Mutating a nanobody against a viral JAB domain-containing protein

Target, the JAB domain-containing protein: MQDFRRDFEAHARQQFPSEACGVIVDGKYWRCRNIADDPTQDFVLDPRDYAVASFYGKIEAVVHSHPQGGIASAVDHCSCVETKTPWHIWSMPDDTWITIEP

Starting nanobody: QVQLVESGGGSVQAGGSLRLSCAASGSISSNYVMAWFRQAPGKGREGVAVISDGTDYGDAVKGRFTISQDNAKNTLYLQMNSLKPEDTAMYYCAAIVVFPLSDLPGALRDAYYWGQGTQVTVSS

Structure prediction before any mutation:
Amino acid sequence: MQDFRRDFEAHARQQFPSEACGVIVDGKYWRCRNIADDPTQDFVLDPRDYAVASFYGKIEAVVHSHPQGGIASAVDHCSCVETKTPWHIWSMPDDTWITIEP
Amino acid sequence: QVQLVESGGGSVQAGGSLRLSCAASGSISSNYVMAWFRQAPGKGREGVAVISDGTDYGDAVKGRFTISQDNAKNTLYLQMNSLKPEDTAMYYCAAIVVFPLSDLPGALRDAYYWGQGTQVTVSS
């Protein structure tokens, strides 16, 4: 259950100070490009990367990083509810993982 | 909406080759991620190959199969080399819808258009 965390952390370190994002399929992390207007402050999953990820199976979760730390925002909670999918968030300064449920 | 028609299936001896084609009724480059799936009798449908910016493959076919796409002809291909009896299946062309950004969080849904399939039979 922690295989995706190592892979995501590597991705997030490469994208710093931008937010990294992606999805979990069959317990594995699949990278998505962050196409937000300001990727240091927000994330938007690239819809083509999401479509490719769905080839591998059912999307089980959304994952993204908080390069400046902090808790899940109100926007994160609202989006999690809308996606009907758990979200995993890595707070980079604290090196902590947060899971929010829809 | 896109319609997909597969061709090129058939019977072949182990070690042989086949090339599958999938003709699409419209443009496939910007609105879809194109893929091949297969389903053997009594088994679930499994991913074989996917093409977008790059290509990827299911573990069982990696190194033996090659996916390619001709956007000018709206055609997807699967070159199948070194065929094994385990490759026997109905092969399906798939167009995976690329949803607009505004739909991603609320949808997180898969929408696929499928062809009717073409049978590949590999005898030992």

The site spans two helical stretches of the target, around P47–Y56 and V75–T83, with nearby loop residues R33, F43 and L45. Both chains are numbered sequentially, with no antibody numbering scheme. However plausible they seem, all structures and binding effects here are computed, not measured. The working design is the best so far, initially the starting nanobody, and each mutation is made on it and compared with it.

Which is predicted to bind more strongly, the working design or L108F in CDR3?

Result: Neither; they look equivalent. Leucine touches target Y50 and T83 and makes a backbone hydrogen bond to Y50. Phenylalanine lies against target L45 and Y50 without that bond, and the binder shifts. The exchange seems even, and leucine stays.

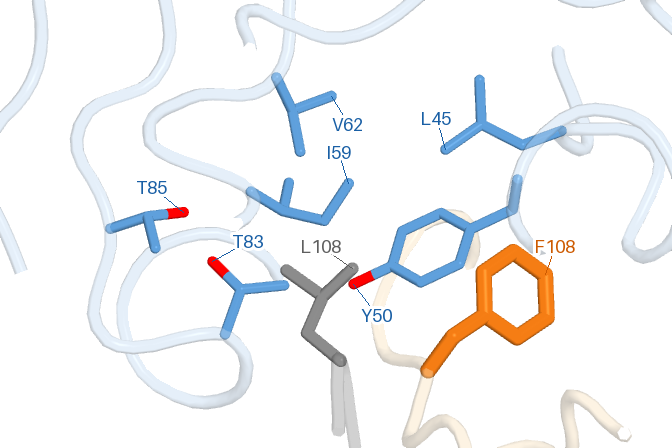
L108F near target L45, Y50 and T83, with the old side chain gray, the new one orange and target residues blue. Only one of the repeated predictions is pictured each time, with dashes for its possible hydrogen bonds; some don't hold up in repeat predictions, and the text doesn't count them.

Does predicted binding survive P105V in CDR3 intact?

Result: Yes, intact. Proline's backbone hydrogen bond with target T83 gives way to a valine contact with target E82, and binder L104 leaves target Y50. With no net gain, proline stays.

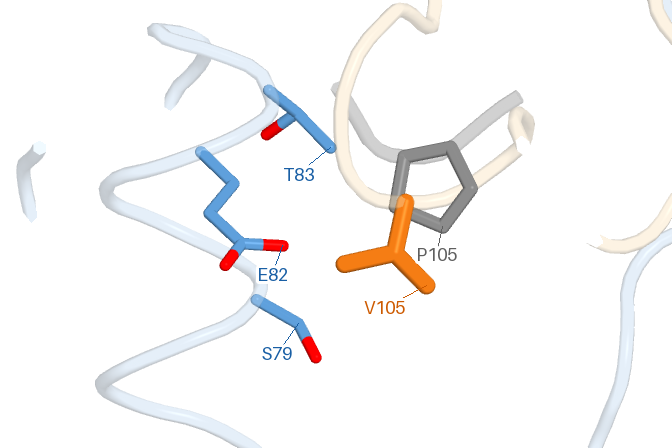
P105V with target S79, E82 and T83.

Should R109L in CDR3 bind worse than the working design?

Result: No, it is predicted to bind about the same. Arginine only grazes target Y50, and leucine finds no lasting partner. The binder shifts, but this side chain probably contributes little either way. Arginine stays.

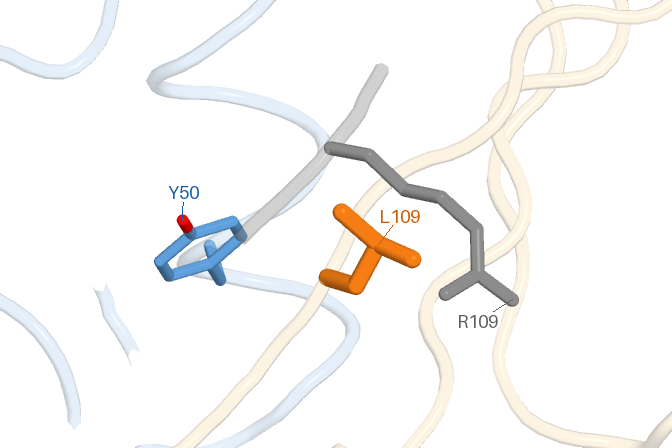
R109L beside target Y50.

Would you expect G54Y in CDR2 to destabilise the complex?

Result: No, the complex is predicted to be stabilised. Glycine makes no consistent contact, whereas tyrosine hydrogen-bonds to target D49 and rests against target V52, which binder V50 now also reaches. A ring with a hydroxyl plausibly suits this pairing of a hydrophobic residue and an acid. G54Y joins the working design.

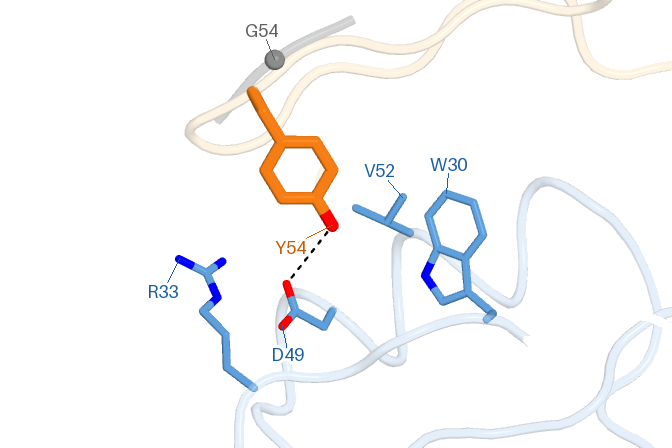
G54Y with target R33, D49 and V52.

How would you characterise the impact of D110T in CDR3 on the bound state?

Result: The modelled bound state is stabilised. Aspartate sits against target S54, while threonine meets target Y50. The binder resettles, losing several contacts with target R48 and gaining nonpolar ones at P47, A51 and F55. An uncharged side chain with a methyl group may be easier to bury beside a ring, though the shift could matter as much. D110T is carried forward alongside G54Y.

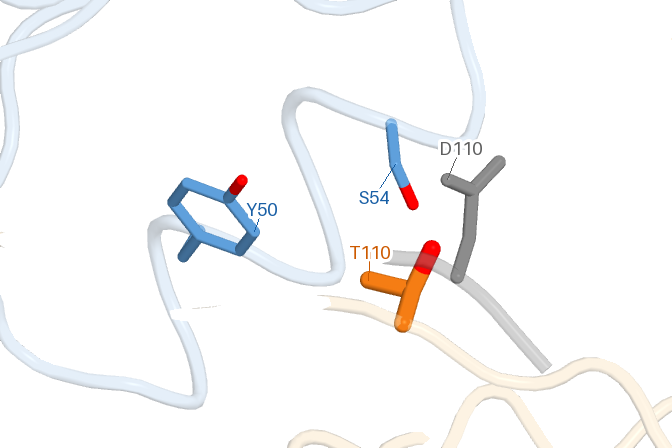
D110T with target Y50 and S54.

Rank Y32F in CDR1 against the working design: which is predicted to bind more strongly?

Result: They look equivalent. Tyrosine now only brushes target R48, and phenylalanine has no stable contact, so the hydroxyl seems to add little. Tyrosine stays.

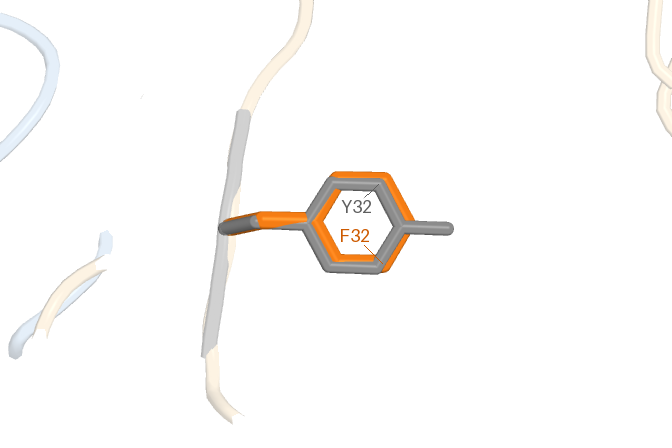
Y32F, with no target residue close enough to be drawn.

Does predicted binding hold up under V50F in CDR2?

Result: No, it weakens. Valine nestles against target V52 and F55. Phenylalanine also reaches target Y56, but binder Y54 loses its hold on target D49 and V52. The larger side chain probably crowds its neighbour out of place. Valine stays.

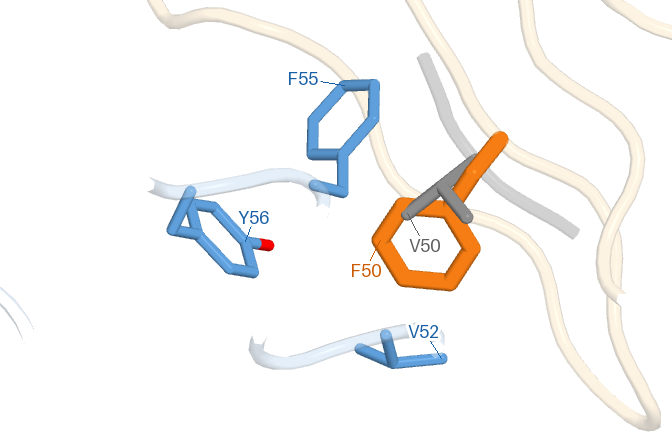
V50F with target V52, F55 and Y56.

In deciding what to keep, should we expect L104I in CDR3 to bind worse?

Result: No, the prediction is about the same. Leucine now lies against target C78 and S79, and isoleucine retains only S79. The C78 contact appears dispensable, but nothing is gained, so leucine stays.

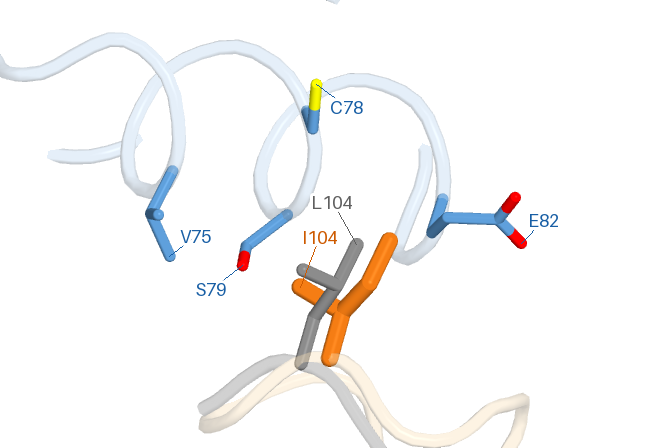
L104I near target C78 and S79.

Would you expect L108Q in CDR3 to destabilise the complex?

Result: No, predicted stability stays the same. Glutamine preserves leucine's current contacts with target L45 and Y50, including the backbone hydrogen bond, although binder I96 slips off target F55. Its methylene groups may stand in for leucine's nonpolar surface. The mutation is not kept.

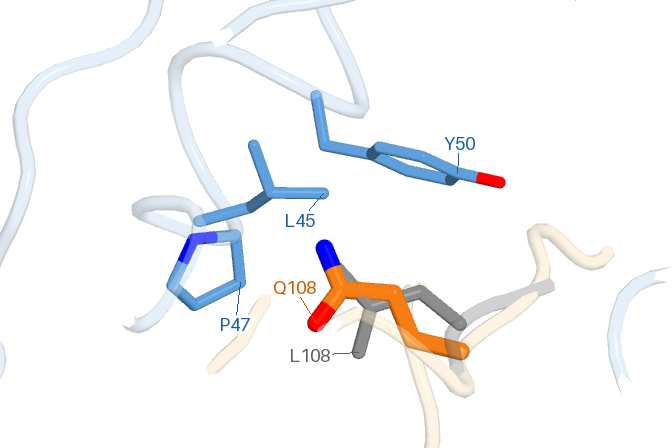
L108Q with target L45, P47 and Y50.

What does D53Y in CDR2 do to the bound state?

Result: The modelled bound state is essentially unaltered. Aspartate forms salt bridges with target R33 and R48. Tyrosine instead lies against both arginines and hydrogen-bonds to target D46, while binder Y54 loses its bond to target D49. The new contacts apparently offset the losses, and aspartate stays.

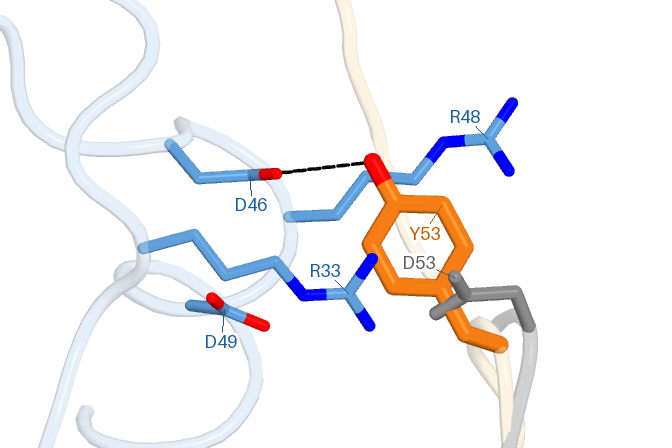
D53Y among target R33, D46, R48 and D49.

Which is predicted to bind more strongly, Y112W in CDR3 or the working design?

Result: The working design. Tyrosine hydrogen-bonds to target S54 and to the backbone of S54 and F55. Tryptophan keeps a bond to S54 and touches F55 but loses the backbone bonds, and the binder shifts, giving up contacts at target P47 and R48. Tyrosine's hydroxyl probably anchors the end of this helix in a way the bulkier indole cannot. Tyrosine stays.

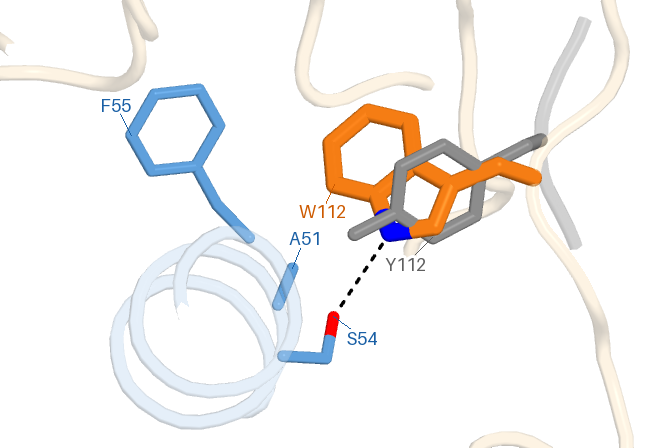
Y112W with target A51, S54 and F55.

Does predicted binding survive L101Y in CDR3?

Result: Yes, intact. Leucine only skims target E82 and T83. Tyrosine leans on E82 and hydrogen-bonds to its backbone, while binder A107 gains target S79 and binder P105 loses target F43. These changes seem to cancel, and leucine stays.

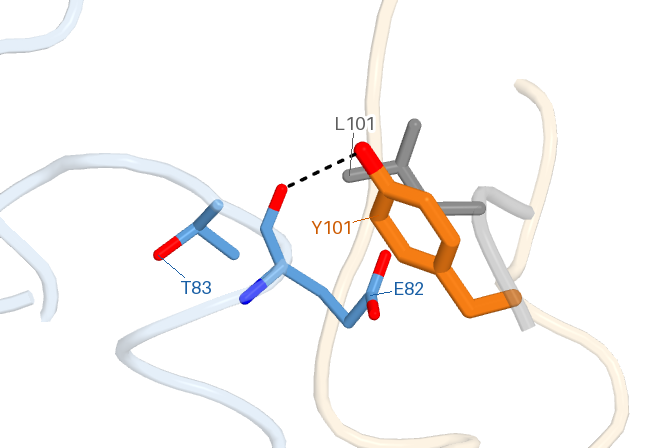
L101Y beside target E82 and T83.

Should D56V in CDR2 bind worse than the working design?

Result: Yes, it is predicted to bind worse. Aspartate both touches and hydrogen-bonds to target Y56, while valine can only touch it. Elsewhere, contacts with target R48 return as others at P47, A51 and C78 disappear. The missing hydrogen bond is a likely cause, though this rearrangement may contribute. Aspartate stays.

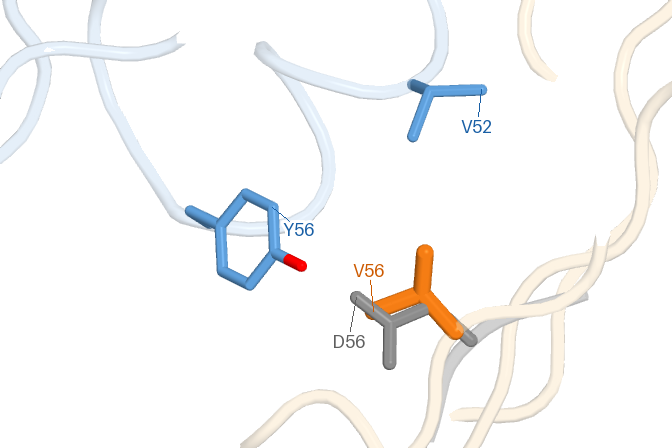
D56V with target V52 and Y56.

Would you expect L104N in CDR3 to destabilise the complex?

Result: No, modelled stability stays the same. Leucine's contacts with target C78 and S79 are replaced by an asparagine that touches target V75 and hydrogen-bonds to E82. This helix face seems to accept polar and nonpolar partners alike. Leucine stays.

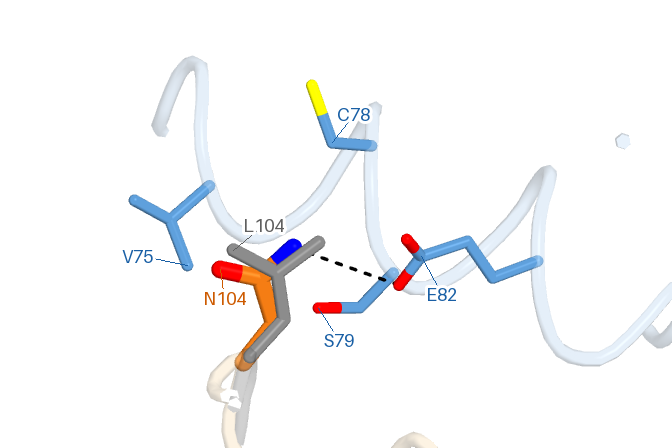
L104N with target V75, C78, S79 and E82.

How would you characterise the impact of V50W in CDR2 on the bound state?

Result: The modelled bound state is strongly destabilised. Tryptophan keeps valine's contacts with target V52 and F55 and adds a hydrogen bond to target Y56. Yet binder Y54 again loses target D49 and V52, and binder V33 loses target R48. A still larger ring probably worsens the crowding, so valine stays.

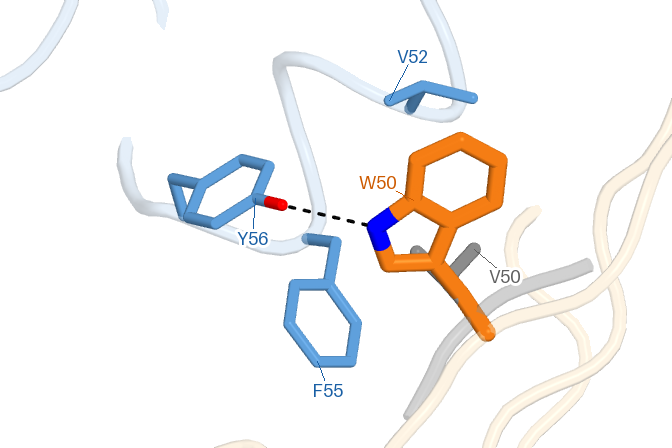
V50W with target V52, F55 and Y56.

Rank V50L in CDR2 against the working design: which is predicted to bind more strongly?

Result: The working design. Leucine extends valine's contacts with target V52 and F55 to Y56, but binder Y54 loses its hydrogen bond to target D49. That bond also vanishes in D53Y without net harm, so its loss may not be the whole explanation. All three replacements for valine are larger, which suggests a tight space. Valine stays.

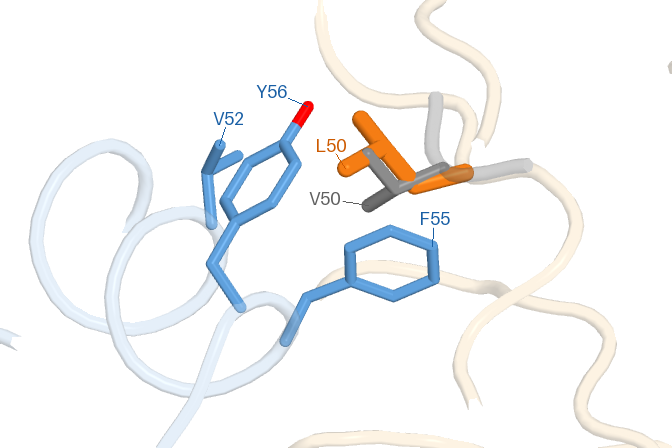
V50L with target V52, F55 and Y56.

The best design overall is G54Y/D110T, with a confidently modelled interface and predicted binding far better than the start.

Final sequence: QVQLVESGGGSVQAGGSLRLSCAASGSISSNYVMAWFRQAPGKGREGVAVISDYTDYGDAVKGRFTISQDNAKNTLYLQMNSLKPEDTAMYYCAAIVVFPLSDLPGALRTAYYWGQGTQVTVSS

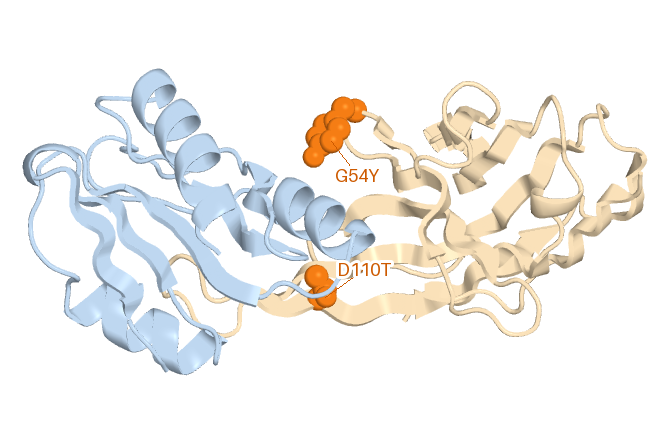
The final complex, with the target pale blue, the binder pale orange and the side chains of G54Y/D110T as orange spheres.

The predictions favor a binder that covers target P47, A51, V52 and F55 with nonpolar side chains, here including V33, A35, F37, V50, I96 and V98. Around that patch, they favor tyrosine at binder position 54 for target D49 and V52, threonine over aspartate at 110 for target Y50, aspartate at 56 to hydrogen-bond with target Y56, and tyrosine at 112 for target S54 and the adjoining backbone. Binder positions 32, 53, 101, 104, 105, 108 and 109 tolerate the replacements tried without improving.

The predictions disfavor enlarging binder V50, even to leucine, and replacing binder D56 or Y112 with side chains that give up their hydrogen bonds. An added contact deserves little trust when it comes at a neighbour's expense.